# Binder mutations against a homeodomain phBC6A51-type domain-containing protein

Target sequence: MGKEKTTKTTLKKEQFLEALEKSMGIVSQATKKVGIDRTTPYRWAREDKEFKQKVEEIQNVVLDFAETKLYNLVDSGNPSATIFLLKTKGKHRGYVERQEIVGADGKDIDINIEVIHTNKD

Starting minibinder sequence: SDELEKEFFKNDLFILAARGLDDKVLKIAAKIAEKIDSGDFGDEESIKKDFKKIIKHLEKKGNPEYAEIIKMIKALYKAIKEMKKKKKSQ

Here is the predicted structure of the unmutated complex.
Amino acid sequence: MGKEKTTKTTLKKEQFLEALEKSMGIVSQATKKVGIDRTTPYRWAREDKEFKQKVEEIQNVVLDFAETKLYNLVDSGNPSATIFLLKTKGKHRGYVERQEIVGADGKDIDINIEVIHTNKD
Amino acid sequence: SDELEKEFFKNDLFILAARGLDDKVLKIAAKIAEKIDSGDFGDEESIKKDFKKIIKHLEKKGNPEYAEIIKMIKALYKAIKEMKKKKKSQ
Repeated sequence: MGKEKTTKTTLKKEQFLEALEKSMGIVSQATKKVGIDRTTPYRWAREDKEFKQKVEEIQNVVLDFAETKLYNLVDSGNPSATIFLLKTKGKHRGYVERQEIVGADGKDIDINIEVIHTNKD
Repeated sequence: SDELEKEFFKNDLFILAARGLDDKVLKIAAKIAEKIDSGDFGDEESIKKDFKKIIKHLEKKGNPEYAEIIKMIKALYKAIKEMKKKKKSQ
């Protein structure tokens, strides 16, 4: 019925996830390596929560490392890093805002960095 | 528009820009991120120009370690371009 198609899609998802690990979590590079449509992984992630979670697990390792490097630049006052971090990660403010409510230390820096550095300088 | 789409492209951009860790790369990447957030990815020539600026900048540096990053930046641009084409043909 549709089992052969489902099996092929499952295999393609697994090939993509393996390529994603080998591509430093870069989705656009992984799609190129597997030979799938460059927009296909976001459709899969929308339709398949397990696939989305697996992508996130792979990407979180690389994203955590990249964030640490960028936060060090932000702490040293680099305005380009501050603006970039906000433009790319500002949509995760829910986590930052929740942590700010629970713990007031340093977390204001993550939320208020843009306001302090972009508007007052 | 698709918030998950935007998130995927911004994550690629974030990882790649963090590897460059260059002031010029970060400034241009912030402009690209803003265009991704616009939902239509900005004007096609404007985003193309931004990607060209990053690539040219990294090529000028002549560091062989950037060759792989440049390839990945080109792949990201092509993914955005293909997605924009699909949206237009709907």

All structures and binding outcomes here are predictions from modelled complexes, not measurements.

## Round 1: L26H

L26H ranks worse than the starting binder, which remains the parent. In binder helix 2, L26 rests against target L70, S80, A81 and F84. The variant cannot be placed reliably, but polar histidine probably suits this largely nonpolar patch poorly.

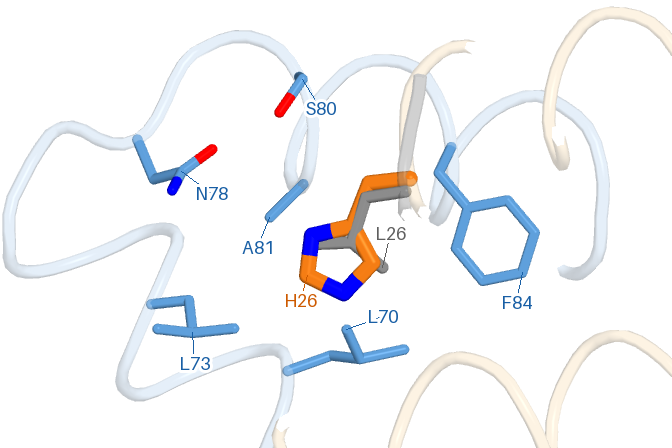
L26H near target L70, S80, A81 and F84, with the old side chain gray, the new one orange and target residues blue. Throughout, dashed lines are the polar contacts of just the one model drawn; the text goes by what most predictions agree on, which may be fewer bonds.

## Round 2: A79V

A79V is expected to reduce affinity and is dropped. A79, in binder helix 4, lies against target R38. The variant's placement is uncertain, though branched valine may be too bulky here.

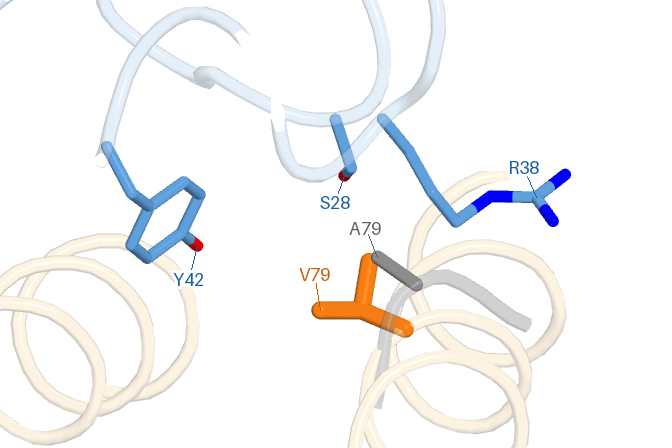
A79V with target S28, R38 and Y42.

## Round 3: L16K

With L16K, the modelled interaction gets much weaker, so the parent stays. L16 in binder helix 1 makes a hydrophobic contact with target I26. No dependable binding mode emerges, plausibly because lysine brings a charge to that nonpolar contact.

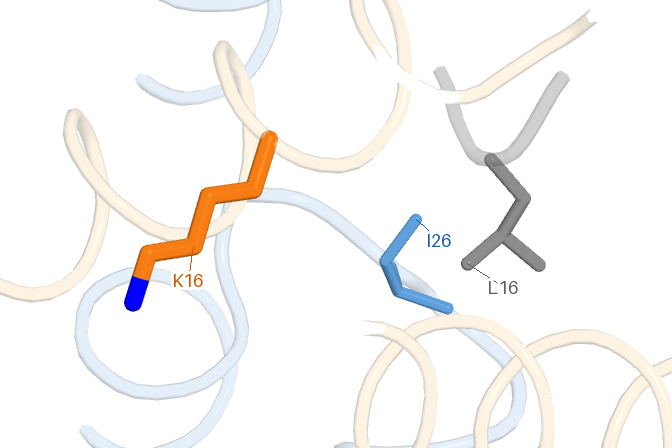
L16K, overlaid on the parent's pose, beside target I26.

## Round 4: K86E

K86E is predicted to stabilize the complex and becomes the parent. In binder helix 4, K86 forms a salt bridge with target D37 and a hydrogen bond with target T39. Glutamate gives up both and sits near the like charge of D37, but pairs with target R38. Binder E5 and M83 also gain contact with R38, while binder E82 loses its bridge to it. This rearrangement around the arginine apparently outweighs the losses.

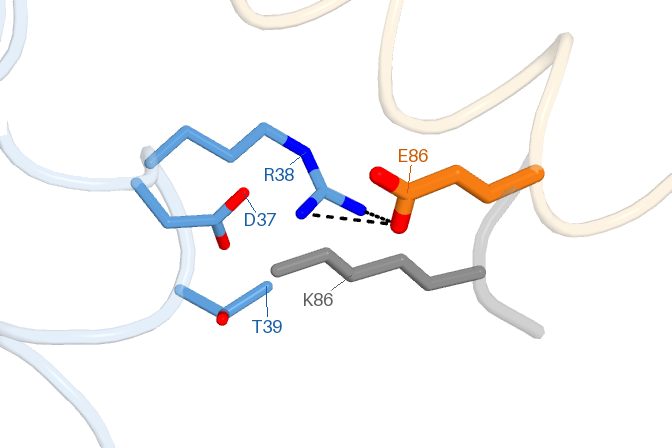
K86E with target D37, R38 and T39.

## Round 5: A79N

A79N ranks worse and is not kept. Asparagine preserves alanine's backbone hydrogen bond with target R38 and adds side-chain contact, while new polar interactions appear elsewhere. These contacts do not explain the decline, although both substitutions at binder position 79 suggest a preference for a small residue.

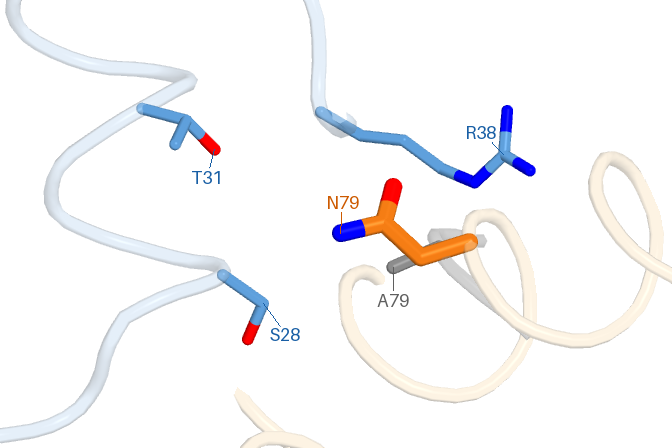
A79N with target S28, T31 and R38.

## Round 6: A29M+A75V+Y77M

A29M+A75V+Y77M is predicted to destabilize the complex greatly and is discarded. Position 29 in binder helix 2 still meets target F84. In helix 4, V75 presses on target S28 and K32, which alanine only grazes, and position 77 makes no lasting target contact as either residue. Binder R19 and M72 lose target M24, and M72 also loses target S23. That loosening may matter, but no single mutation can be blamed.

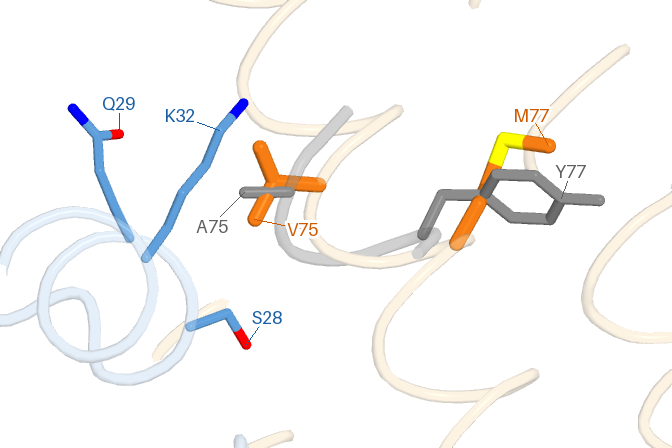
A75V+Y77M with target S28, Q29 and K32.

## Round 7: E5L

The modelled interaction gets weaker with E5L, leaving the parent unchanged. Leucine in binder helix 1 retains the contact with target Y42 but cannot reproduce glutamate's salt bridge to target R38. Binder M83 also loses R38. The negative charge therefore seems useful here.

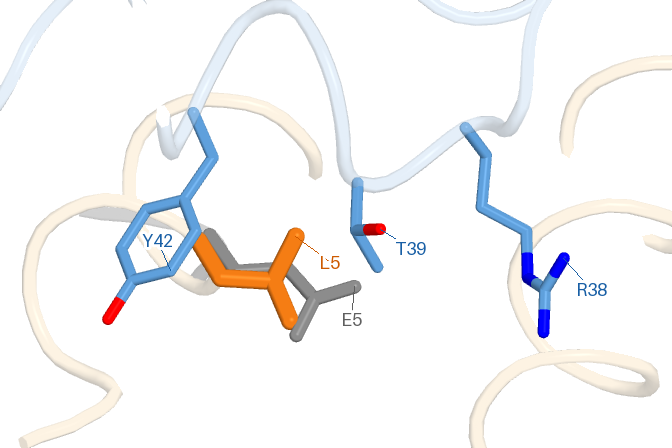
E5L with target R38, T39 and Y42.

## Round 8: L26M

L26M is expected to reduce affinity and is set aside. Methionine keeps target S80 and A81 and reaches L73, but loses L70 and F84. Binder A18 also loses target L70. In this parent, the flexible chain seems to cover the hydrophobic patch less well than leucine.

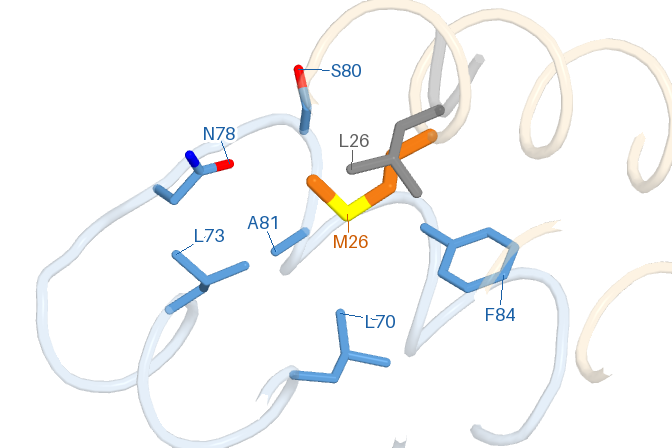
L26M with target L70, L73, S80, A81 and F84.

## Round 9: A30Y

A30Y ranks far worse, and the parent stands. A30 in binder helix 2 sits against target F84. The variant has no trustworthy placement, but tyrosine probably needs more room than this close approach allows.

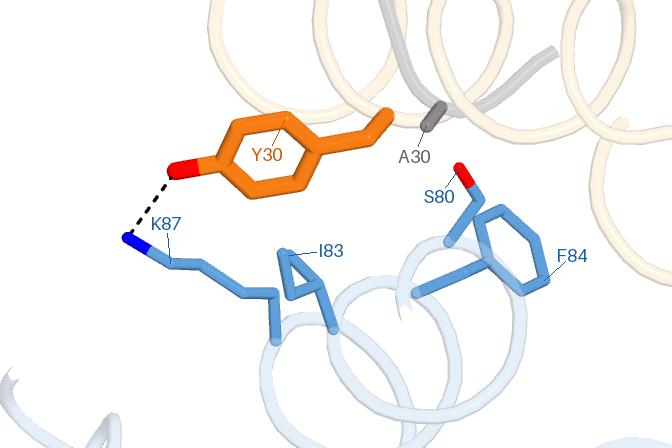
A30Y with target I83, F84 and K87.

## Round 10: L13F+E82W+M83Y

L13F+E82W+M83Y is expected to reduce affinity sharply and is dropped. In the parent, L13 in helix 1 brushes target F84, while in helix 4 E82 skims target R38 and M83 leans on it. The new aromatic rings may crowd these sites, but the variant's position is unresolved and their effects cannot be separated.

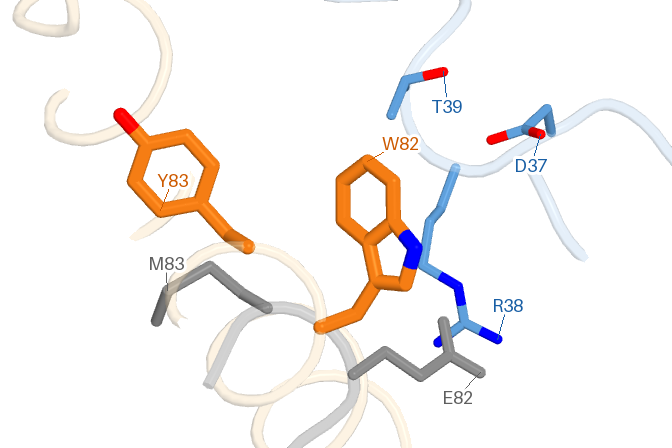
E82W+M83Y with target D37, R38 and T39.

## Round 11: N11F+F14W+E86S

N11F+F14W+E86S makes the modelled interaction much weaker and is rejected. In binder helix 1, N11 hydrogen-bonds to target Q59, and F14 nestles among target residues including L63, L70, F84 and T88. The mutations remove N11's polar group, enlarge position 14 and delete the charge that pairs E86 with target R38. Any could contribute, and no reliable complex distinguishes them.

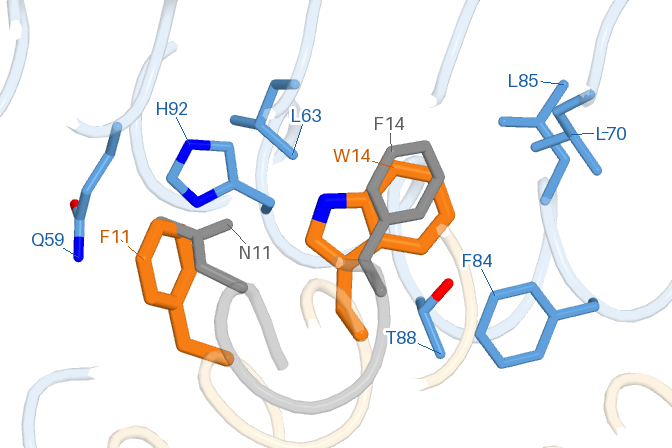
N11F+F14W with target Q59, L63, L70, F84 and T88.

## Round 12: E5R+A75G+L76T

E5R+A75G+L76T ranks far worse, so the parent is retained. Arginine replaces a salt-bridge partner of target R38 with a like charge. In binder helix 4, glycine may loosen the helix, and threonine shortens a side chain that rests on target S28. These explanations are tentative because the mutations come together and the variant's placement is doubtful.

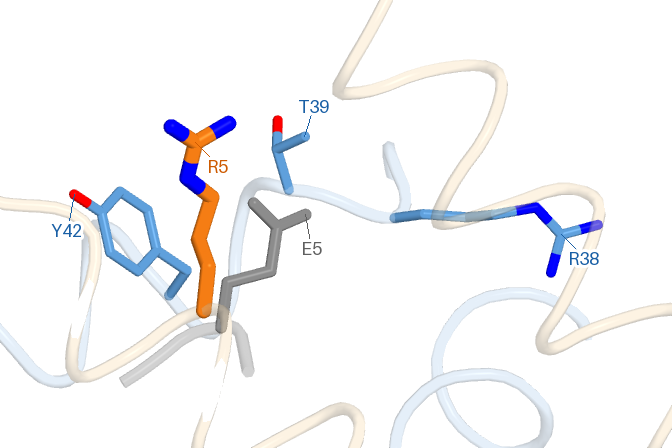
E5R with target R38, T39 and Y42.

## Round 13: F8G+K71E+M72Y

F8G+K71E+M72Y is predicted to stabilize the complex and becomes the parent. In binder helix 1, G8 gives up phenylalanine's contacts with target V27 and P41 and only grazes Y42. In helix 4, position 71 stays marginally in contact with target Q29, while Y72 covers the same target S23, M24, I26 and Q29 as methionine. Binder E5 and E82 gain packing against target R38. That or the broader tyrosine surface might help, but no mutation is tested alone.

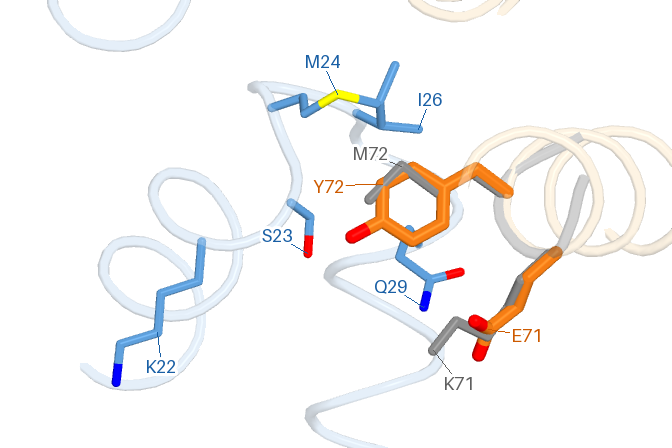
K71E+M72Y with target S23, M24, I26 and Q29.

## Round 14: L26M

On the new parent, L26M ranks about the same and is not adopted. Leucine here already lacks the contact with target L70, and methionine now retains target S80, A81 and F84 while adding L73. Elsewhere, binder L21 gains target L70, A18 loses it, and L13 loses target F84. Keeping F84 at position 26 may explain why methionine is tolerated this time.

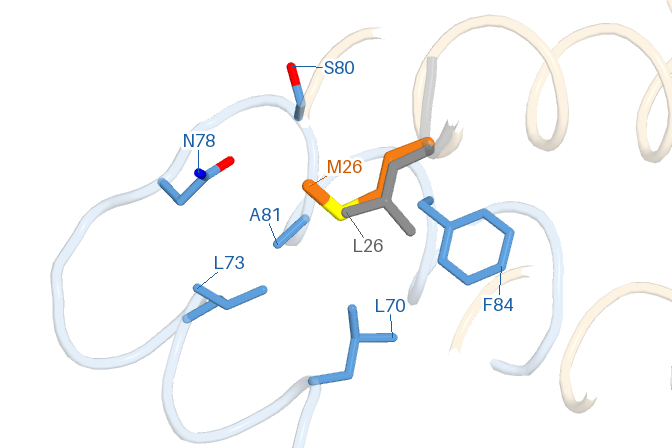
L26M with target L73, S80, A81 and F84.

## Round 15: E86L

E86L is predicted to destabilize the complex and is not carried forward. Leucine makes only glancing contact with target R38, where glutamate forms a salt bridge, and binder L13 loses target F84. Together with round 4, this suggests that binder position 86 benefits from a negative charge.

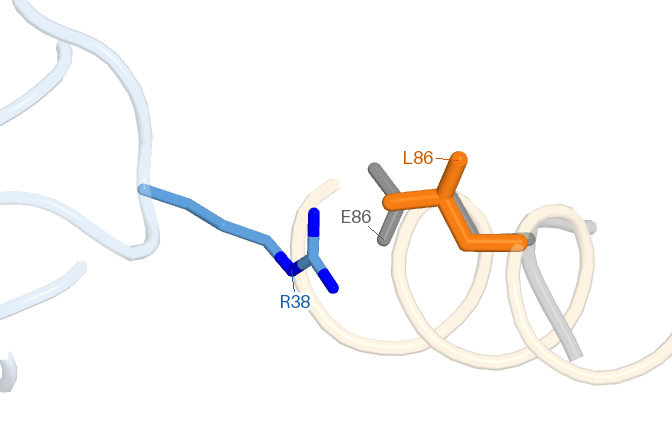
E86L beside target R38.

## Round 16: F14I

F14I is expected to enhance affinity and becomes the parent. In binder helix 1, isoleucine keeps target F84 and T88, gains L63 and K89, and gives up A66, E67, L70 and L85. Binder A18 also loses target L70. The smaller hydrophobic side chain may seat more comfortably, though the contacts alone do not account for the gain.

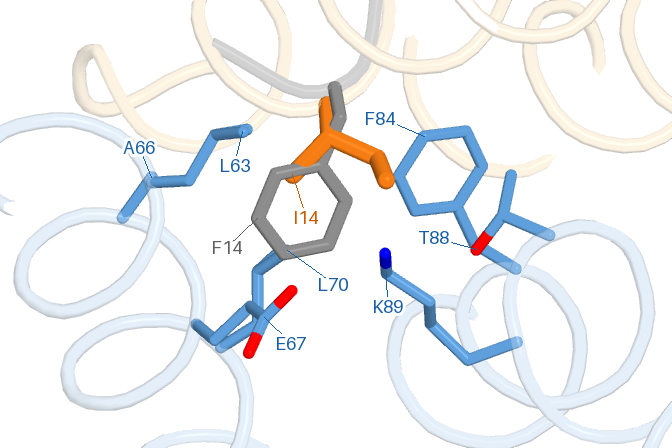
F14I with target L63, L70, F84, T88 and K89.

## Round 17: R19M+A29M+L76V

R19M+A29M+L76V leaves predicted affinity essentially unchanged, and the parent stays. In the loop after binder helix 1, M19 only brushes target M24 and I26, whereas arginine lies against M24. Binder Y72 also loses M24. Positions 29 and 76 keep target F84 and S28, respectively. The set appears tolerated, although opposing effects could cancel.

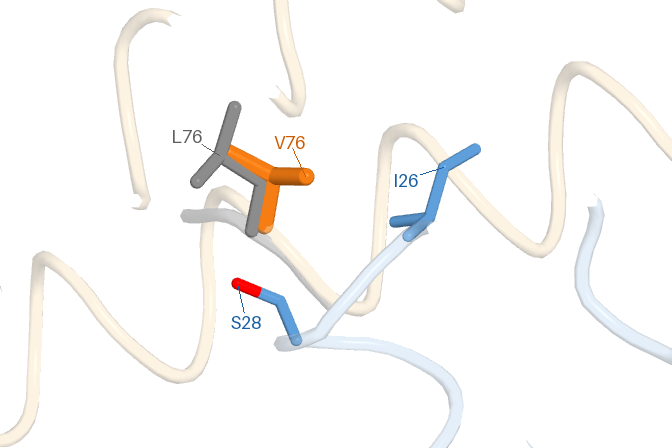
L76V with target I26 and S28.

## Final design

The best design comes from round 16 and carries F8G+F14I+K71E+M72Y+K86E. It ranks far better than the start, and its interface is predicted with confidence.

Final sequence: SDELEKEGFKNDLIILAARGLDDKVLKIAAKIAEKIDSGDFGDEESIKKDFKKIIKHLEKKGNPEYAEIIEYIKALYKAIKEMKKEKKSQ

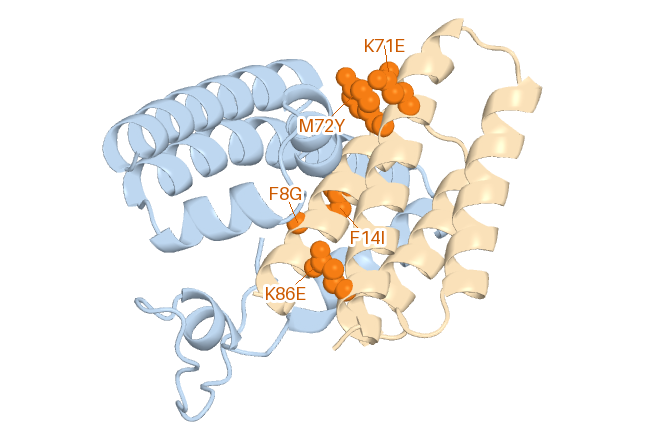
The final complex, with the target pale blue, the binder pale orange and side chains that differ from the start as orange spheres.

## What the predictions favor

The predictions favor compact hydrophobic side chains around target F84, supplied by binder L13, I14, A17, L26, A29 and A30. Isoleucine is preferred to phenylalanine at position 14, leucine is the most consistent choice at 26, and position 30 appears to need a small residue. Binder I15, L16 and Y72 cover target I26. Binder D12 hydrogen-bonds to target V27 and S28, and binder E34 and D37 pair with target K87 and K91, although these polar positions are untested.

Target R38 favors acidic partners at binder positions 5 and 86, with a small alanine at 79. The changes to avoid are removing those charges, enlarging positions 30 or 79, and placing polar or charged side chains at 16 or 26.